# Side-chain swaps in an antibody Fv against a putative GNAT family acetyltransferase

The target, a putative GNAT family acetyltransferase from Pseudomonadota: MILHTPRLTLTPCTPQDCPDFVALEQDPDVMRYLNGGKPVDRATADPDADFLMPDGTEPHVWTARRHDGAFVGWFCLWPNEDGSAELGYRLKRTEWGQGLACEGAKVLVSWGFEKAGYERITACTSVENTGSRRVVEKVGMTHMRTENGEAWYQITQL

The starting Fv: VH: EVQLQQSGAELVRAGSSVKMSCKASGYSSSDSDINWVKQRPGQGLEWIGYIDPTFDFTKYNEKFKGKTTLTVDKSSSTAYMQLRSLTSEDSAVYFCARSTIIEFQNVIDYWGQGTTLTVSS VL: DIQMTQTTSSLSASLGDRVTISCRASQDVYKNVNWYQQKPDGTVSLLIYYTSKLQSGVPSRFSGSGSGTDYSLTISNLEQEDIATYFCQQSLDTPWTFGGGTKLEIK

A model of the two together, with the target as the first chain:
């Protein structure tokens, strides 16, 4: 399913997106709260690390592009064991500070409720990443708990 | 170039309402909020809340829920704060201030000049 | 709510002095502390964000440091224009909260 926002097109990811995803892992600012703030070394990284985007075949990931085709980043809704989904996103550093994370996350959350049938969507971010915390709050999520340096949020359909 | 121009001083009677304005210019509003902050004479600063005009989102300090309403007119880039049921405790300077995300952090970075409210009995 | 405490409410110093203003949070704020200057005419401006990052246009004689619950603002080589009240603020959780302020006077 292709999703549209005023400035973004979200398309299910493909293997052709892999070079752009790998480039995000190489930016130490993008990785600031992931992988100890270091670029990813794919030869030695834990293949099960939750911050990896290995190759563009992931079924719950959308590649975000501006309407002219310029790569912005990715968004996801990963299924949890309890039937909820976890919202995630990662944007190129040059695209930060423009409200694009909230814009893309809102449309994906709406799709998750209306089309995918989720009743609850969660998000998790480092407690000190106050920029991301404001984004998930503006999406409509409520802070549920903080544990192990991570702030957990959720939104329910009603 | 970021500028926040606030409306002029107000002298109002207790029990009435007042609405003050904050006109924003010199930046895109797509990742910015307008915050409101209260300062009573000789006292510190108290955050009232913010409004994000892009996503129609408002967050209030619980202390000011019921006292305040924050709105925005996008066509004029003007934010408004209404205070109701005024008492002498509402006499203060009220600032509007922009916040935005700088790198990873949400930061209040530019302030208006303040609007003085005096509530008379 | 997170409390921000500036125990020194006023401070006198001489021109050229080095001044340190302290701020304590009621819990770890993970360096999400900003510092504001309010001039005598009431004008408020950002000096430092995220503990130690200098806002554009702010003189390099201002610096910030800290971690956990303890933070400070340092003004080196004090100048007449630094007469102001200084506020710390946490931006970790809403409601955002300010310290009570430290009024700096030149002796």
């Amino acid at each position: 399913m292709i999703l549209h926002t005023p400035r973004l097109t979200l398309t299910p990811c493909t293997p052709q997106d892999c070079p752009d995803f790998v480039a995000l892992e190489q930016d130490p600012d993008v990785m600031r709260y992931l992988n100890g703030g270091k670029p990813v070394d794919r030869a030695t990284a834990d293949p099960d690390a939750d911050f990896l985007m290995p190759d563009g075949t992931e079924p719950h990931v959308w590649t975000a592009r501006r309407h002219d085709g310029a790569f912005v980043g990715w968004f996801c809704l990963w299924p949890n064991e309890d039937g909820s989904a976890e919202l995630g996103y990662r944007l190129k550093r040059t695209e930060w500070g423009q409200g694009l994370a909230c814009e893309g996350a809102k449309v994906l959350v709406s799709w998750g409720f209306e089309k995918a049938g989720y009743e609850r969507i969660t998000a998790c971010t480092s407690v000190e990443n106050t920029g991301s915390r404001r984004v998930v709050e503006k999406v409509g999520m409520t802070h549920m708990r903080t544990e192990n340096g991570e702030a957990w949020y959720q939104i329910t359909q009603l | 170039e970021v500028q926040l121009q606030q409306s002029g001083a107000e002298l109002v009677r207790a029990g009435s309402s007042v609405k003050m304005s904050c006109k924003a210019s010199g930046y895109s509003s797509s990742d910015s909020d307008i915050n409101w902050v209260k300062q009573r004479p000789g006292q510190g600063l108290e955050w009232i809340g913010y409004i994000d005009p892009t996503f129609d989102f408002t967050k209030y300090n619980e202390k000011f829920k019921g006292k305040t309403t924050l709105t925005v007119d996008k066509s004029s880039s003007t934010a408004y704060m209404q205070l109701r049921s005024l008492t002498s405790e509402d006499s203060a300077v009220y600032f509007c201030a922009r916040s935005t995300i700088i790198e990873f952090q949400n930061v209040i970075d530019y302030w208006g000049q303040g609007t003085t409210l005096t509530v008379s009995s | 709510d997170i409390q921000m405490t500036q125990t020194t409410s006023s401070l006198s110093a001489s021109l050229g002095d080095r001044v340190t203003i302290s701020c304590r949070a009621s819990q770890d704020v993970y360096k999400n502390v900003n510092w504001y200057q309010q001039k005598p005419d009431g004008t408020v401006s950002l000096l430092i964000y995220y503990t130690s990052k200098l806002q554009s246009g702010v003189p390099s004689r201002f610096s910030g440091s800290g971690s956990g619950t303890d933070y400070s603002l340092t003004i080196s080589n004090l100048e007449q224009e630094d007469i102001a009240t200084y506020f710390c603020q946490q931006s970790l959780d809403t409601p955002w909260t300010f310290g009570g302020g430290t009024k700096l006077e030149i002796k």

The site combines helical residues, including Cys102, Thr130, Arg133, Arg134, Glu137 and Lys138, with loops bearing Arg32, Tyr33, Trp96, Gln98, Val127 and Glu128. Antibody residues are labelled VH or VL and numbered sequentially along each chain; unlabelled residues belong to the target. Every structure, gain, loss and tie described here is computed rather than measured.

## VH p.Tyr50Gln, VH p.Phe104Leu and VL p.Leu92Gln

In the starting Fv, the first baseline, VH Tyr50 rests against Lys138, VL Leu92 against Val127, and VH Phe104 against Asp29, Arg32, Tyr33 and Trp96. With all three swapped, predicted binding is essentially unchanged. The glutamines hydrogen-bond to Arg134 and the Val127 backbone, while VH Leu104 loses Asp29, so gains and losses may cancel.

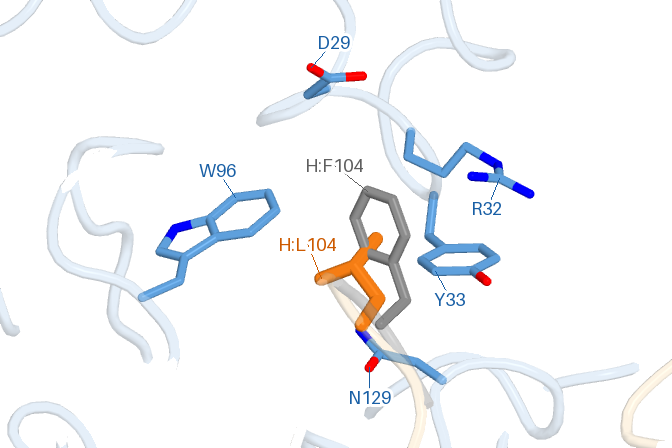
VH p.Phe104Leu, with the old side chain gray, the new one orange, and target residues including Asp29, Arg32, Tyr33 and Trp96 blue. Throughout, dashed lines are the polar contacts of just the one model drawn; the text follows the consensus of the predictions, so the two can differ.

## VH p.Ser30Asn and VL p.Tyr30Glu

VH Ser30 hydrogen-bonds to the Gln98 backbone, and VL Tyr30 lies across Val127 and Glu128. The mutant's predicted binding is far weaker, and no reliable complex emerges. Replacing a ring with a carboxylate beside Glu128 could trade packing for repulsion, although neither swap is isolated.

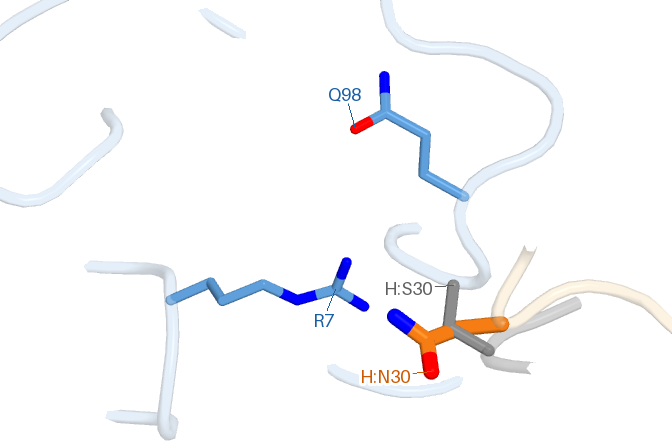
VH p.Ser30Asn with target Arg7 and Gln98.

## VH p.Asp52Asn, p.Phe55Leu and p.Asn106Ser

VH Asp52 forms a salt bridge with Lys138; VH Phe55 covers Cys102, Glu103 and Lys106; VH Asn106 meets Thr130 and Arg134. These swaps are expected neither to help nor to hurt. The bridge disappears, but VH Leu55 reaches Lys138 and VH Ser106 adds packing against Thr130, perhaps compensating.

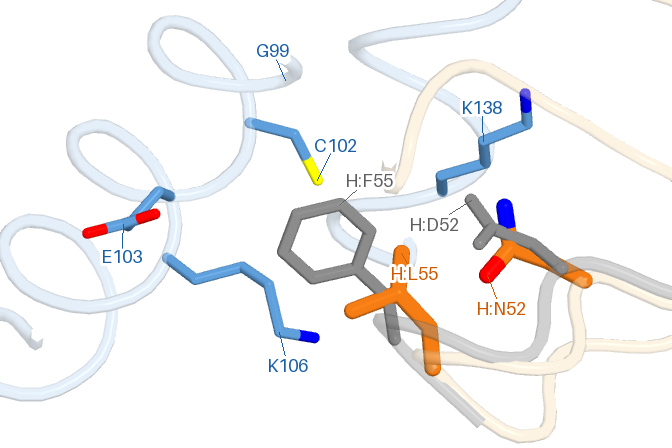
VH p.Phe55Leu and p.Asp52Asn with target Cys102, Glu103, Lys106 and Lys138.

## VH p.Gln105His

VH Gln105, in CDR-H3, hydrogen-bonds to Tyr33 and Thr130. Histidine leaves predicted binding about level. The ring only grazes both partners, a loss possibly offset by a new hydrogen bond between the VL Leu92 backbone and Arg133.

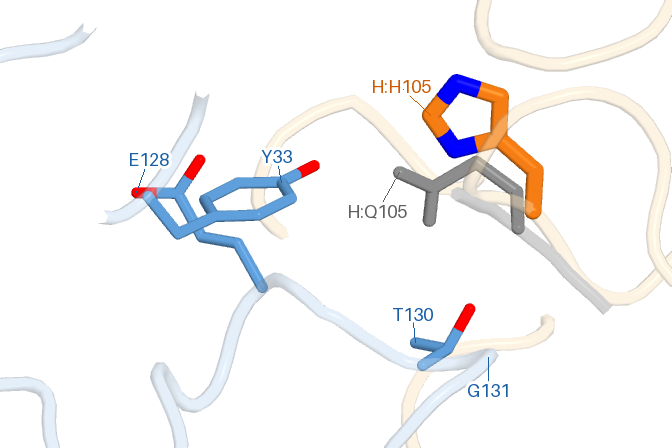
VH p.Gln105His with target Tyr33 and Thr130.

## VH p.Asp31Asn and p.Phe104Val

VH Asp31 touches Gly97 and Gln98, while VH Phe104 occupies the patch around Trp96. Predicted binding hardly moves. VH Asn31 adds Gly99, and VH Val104 keeps Arg32, Tyr33, Trp96 and the backbone hydrogen bond to Gly131, suggesting that this patch does not require an aromatic ring.

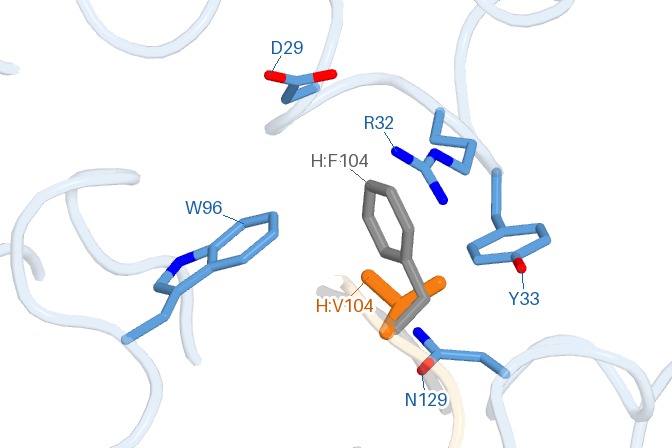
VH p.Phe104Val with target Asp29, Arg32, Tyr33 and Trp96.

## VH p.Ser99Asp

VH Ser99, at the base of CDR-H3, has no lasting target contact. With aspartate there, predicted binding is stronger, and this mutant becomes the baseline. The new carboxylate forms a salt bridge with Arg134, which also gains a bridge to VH Asp33 and a hydrogen bond to VH Tyr50. Surrounding the positive guanidinium group with acceptors apparently outweighs lost CDR-H3 contacts with Tyr33 and Gly131.

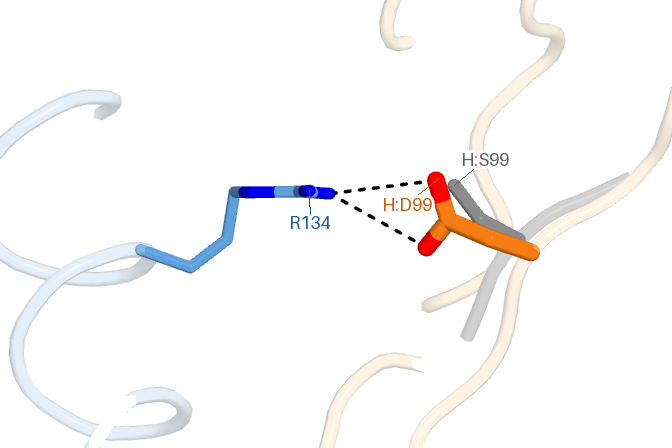
VH p.Ser99Asp with target Arg134.

## VH p.Ser30Tyr

VH Ser30 now sits against Gln98. Enlarging it to tyrosine leaves predicted binding practically unchanged. The ring leans on Arg7 instead, seemingly exchanging one peripheral contact for another of similar worth.

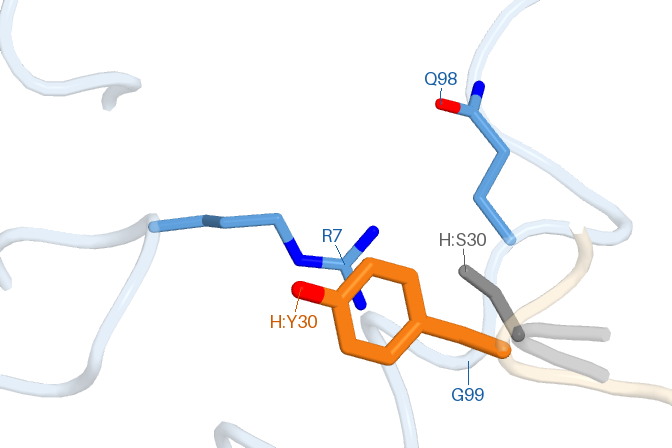
VH p.Ser30Tyr with target Arg7, Gln98 and Gly99.

## VH p.Asp33Trp, p.Phe55Leu and p.Phe104Tyr

VH Asp33 bridges Arg134 and Lys138, VH Phe55 covers the Cys102 helix, and VH Phe104 touches Asp29, Arg32 and Trp96. The combination is expected to hurt badly, and the Fv cannot be placed with confidence. Bulky tryptophan replacing an acid between two positive charges is the likeliest cause, though the other swaps may contribute.

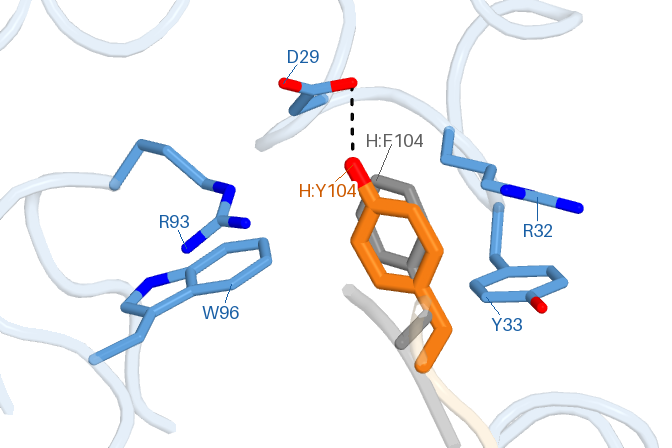
VH p.Phe104Tyr with target Asp29, Arg32, Tyr33 and Trp96.

## VH p.Ser30Tyr and VL p.Ser91Gly

VH Ser30 contacts Gln98, whereas VL Ser91 merely brushes Thr130. Predicted binding is improved, and both swaps enter the baseline. VH Tyr30 touches Arg7 and Gln98, while VL Gly91 remains marginal to the interface. Because the tyrosine alone is neutral, the glycine appears to matter, by itself or in combination. Its contacts do not explain why.

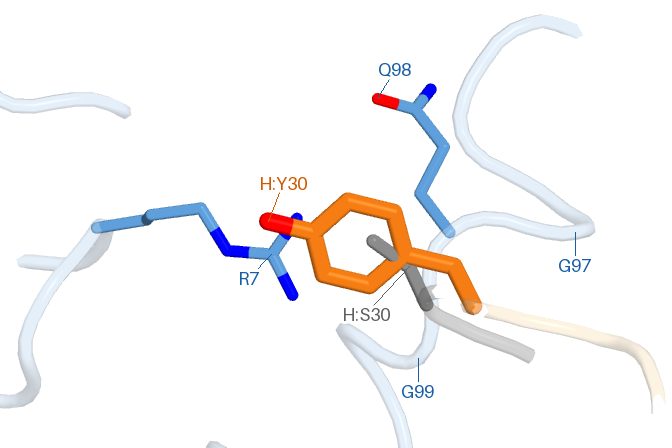
VH p.Ser30Tyr with target Arg7, Gly97, Gln98 and Gly99.

## VH p.Phe57Trp, VH p.Asn106Gln and VL p.Tyr30His

VH Phe57 lies against Glu137 and Lys138, VH Asn106 against Arg134, and VL Tyr30 against Val127 and Glu128. Predicted binding is sharply reduced. Yet the replacements keep those partners and add hydrogen bonds to Thr130 and Glu128. VH Tyr50 loses a bond to Glu137, perhaps through crowding by the tryptophan, but the contacts poorly explain so large a drop.

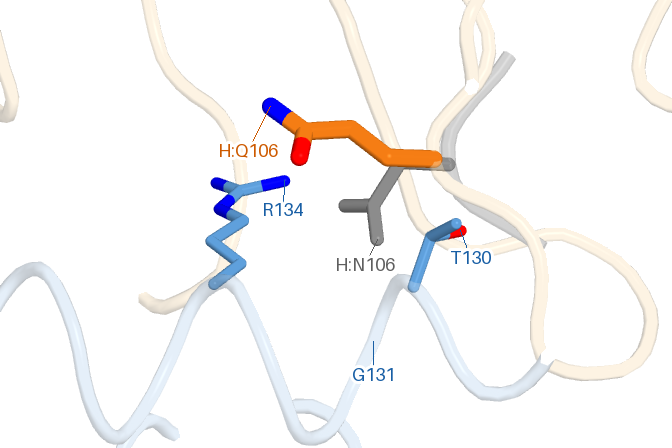
VH p.Asn106Gln with target Thr130, Gly131 and Arg134.

## VL p.Tyr30Trp and p.Asn32Lys

In CDR-L1, VL Tyr30 covers Val127 and Glu128, and VL Asn32 scarcely reaches Thr130. This pair is expected to hurt. The tryptophan extends to Gly149 and the lysine bonds to the Glu128 backbone, but VH Gln105 loses its hydrogen bonds and VH Tyr50 releases Glu137. The larger side chains may displace the heavy chain's contacts.

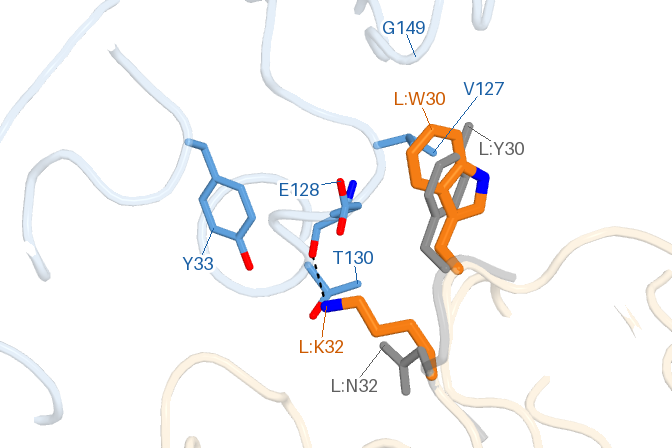
VL p.Tyr30Trp and p.Asn32Lys with target Val127, Glu128, Thr130 and Gly149.

## VH p.Gln105His revisited

In the current baseline, VH Gln105 still bonds to Tyr33 and Thr130. With histidine, predicted binding is weaker. Both bonds again give way to glancing contact, and VH Tyr50 loses Glu137. The VL Leu92 bond to Arg133, which may have compensated earlier, is already present, illustrating how a swap's effect can depend on its background.

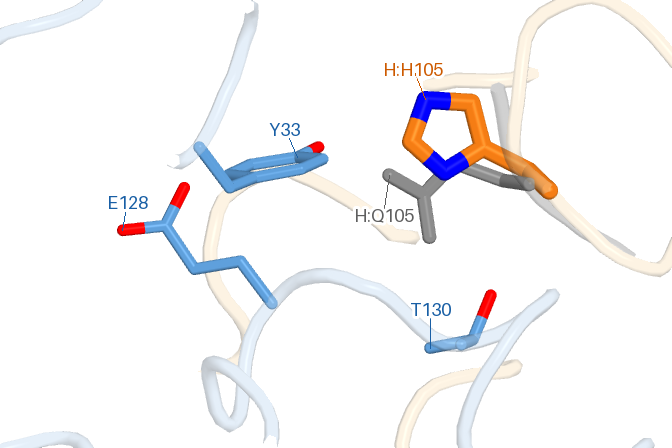
VH p.Gln105His with target Tyr33, Glu128 and Thr130.

## VH p.Asp52Thr, VH p.Asn106Ser and VL p.Leu92Tyr

VH Asp52 pairs with Lys138, VH Asn106 touches Arg134, and VL Leu92 meets Val127 and Arg133. Predicted binding is much weaker for this mutant. The threonine touches Lys138 without a salt bridge, the serine bonds to Arg134, and the tyrosine retains leucine's partners. Since losing that bridge is tolerated in an earlier mutant, threonine's branching, tyrosine's bulk or the accompanying loss of the VH Tyr50 bond to Glu137 may also matter.

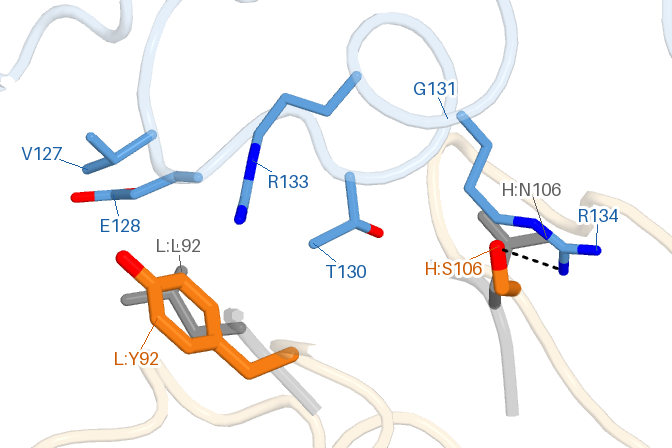
VL p.Leu92Tyr and VH p.Asn106Ser with target Val127, Arg133 and Arg134.

## VH p.Phe104His, VH p.Asn106Pro and VL p.Thr94Glu

VH Phe104 contacts Asp29, Arg32 and Trp96, VH Asn106 touches Arg134, and VL Thr94 skims Glu137. Together the swaps are expected to help, and all are carried forward. VH His104 bonds to the Asp29 backbone and recovers Tyr33 and the backbone bond to Gly131. VH Pro106 fits against Thr130, Gly131 and Arg134, possibly stiffening CDR-H3. VL Glu94 adds a salt bridge to Arg134, despite lying near the like-charged Glu137. Any of these could supply the gain.

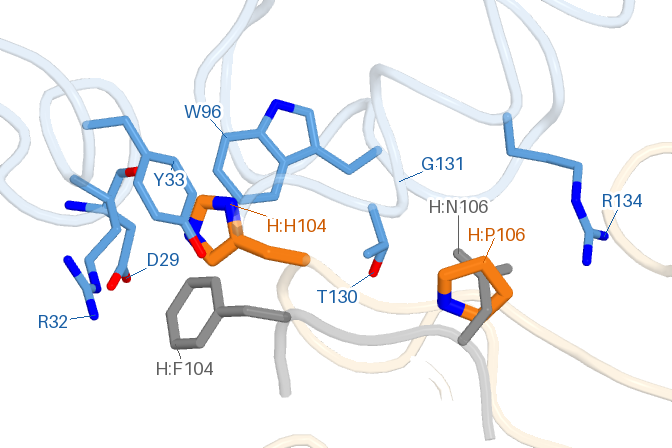
VH p.Phe104His and p.Asn106Pro with target Asp29, Tyr33, Thr130, Gly131 and Arg134.

## VH p.Phe55His, VL p.Gly91Ser and VL p.Asp93Gln

VH Phe55 covers Cys102, Glu103 and Lys106, VL Gly91 grazes Thr130, and VL Asp93 pairs with Arg133. Predicted binding is reduced. The histidine shifts toward Gly99, the serine still hardly contacts the target, and the glutamine lets go of Arg133. The missing salt bridge, altered helix packing and removal of the glycine are all plausible causes.

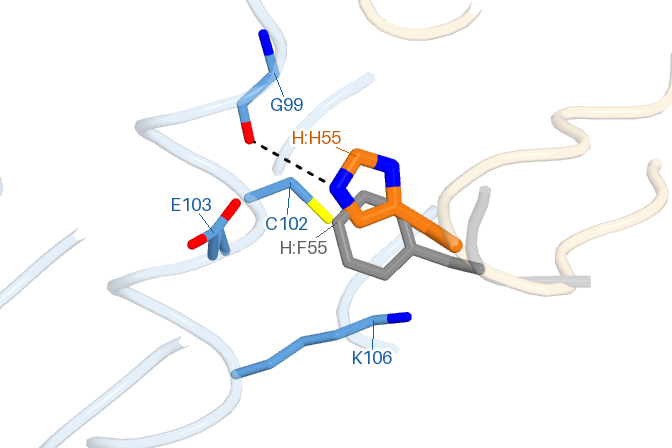
VH p.Phe55His with target Gly99, Cys102, Glu103 and Lys106.

## VH p.Asp33Gly, p.Asp99Ser and p.Ile101Phe

VH Asp33 bridges Arg134 and Lys138, VH Asp99 bridges Arg134, and VH Ile101 lightly touches Gly131. Predicted binding falls steeply. Neither glycine nor serine holds a target contact, while phenylalanine settles on Thr130, Gly131 and Arg134, apparently displacing VH Pro106. The added packing seems a poor substitute for the lost charge pairs.

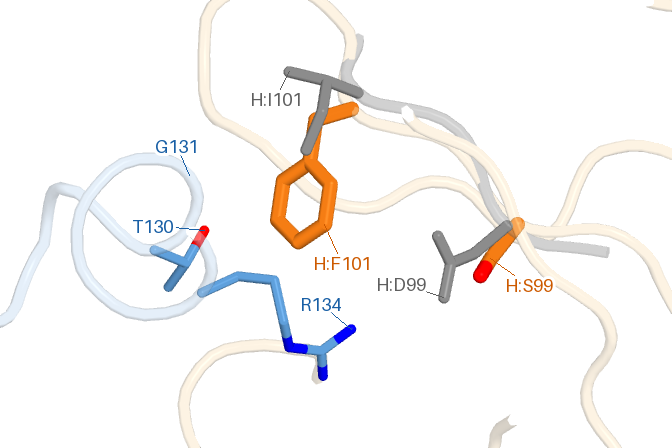
VH p.Ile101Phe and p.Asp99Ser with target Thr130, Gly131 and Arg134.

## The resulting design and the target's preferences

The best design overall: VH: EVQLQQSGAELVRAGSSVKMSCKASGYSSYDSDINWVKQRPGQGLEWIGYIDPTFDFTKYNEKFKGKTTLTVDKSSSTAYMQLRSLTSEDSAVYFCARDTIIEHQPVIDYWGQGTTLTVSS VL: DIQMTQTTSSLSASLGDRVTISCRASQDVYKNVNWYQQKPDGTVSLLIYYTSKLQSGVPSRFSGSGSGTDYSLTISNLEQEDIATYFCQQGLDEPWTFGGGTKLEIK

It carries VH p.Ser30Tyr, p.Ser99Asp, p.Phe104His and p.Asn106Pro, with VL p.Ser91Gly and p.Thr94Glu. Its complex is modelled with confidence, and its predicted binding is far stronger than that of the starting Fv.

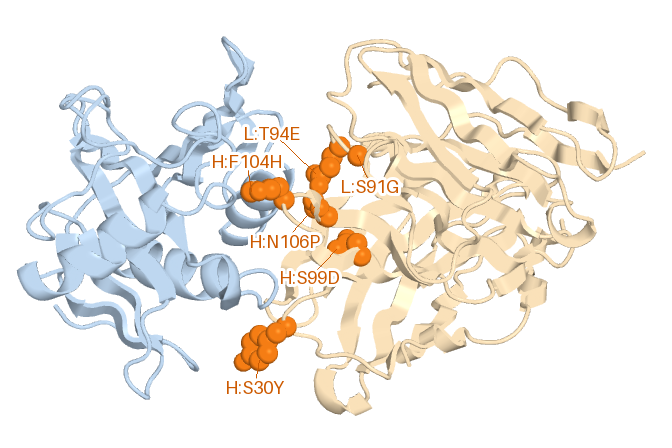
The final complex, with the target pale blue, the Fv pale orange, and side chains differing from the start as orange spheres.

Above all, the predictions favor acidic side chains facing the basic residues of one target helix. VH Asp33, VH Asp99 and VL Glu94 surround Arg134, VH Asp33 and VH Asp52 engage Lys138, and VL Asp93 pairs with Arg133. Of these, only VH Asp99 is supported by an isolated swap.

Around this core, the favored design keeps aromatic packing at VH Tyr50, VH Phe55, VH Phe57 and VL Tyr30, a hydrogen-bonding glutamine at VH 105, and glycine at VL 91. VH 104 accepts aliphatic or aromatic side chains, with histidine there and proline at VH 106 belonging to the best combination.

The predictions disfavor combinations that strip acids from around Arg133 or Arg134, place an acid beside Glu128, or enlarge CDR-L1 residues or VH Phe57. New contacts alone are no guarantee, since several mutants with weaker predicted binding gain some while losing the hydrogen bond between VH Tyr50 and Glu137.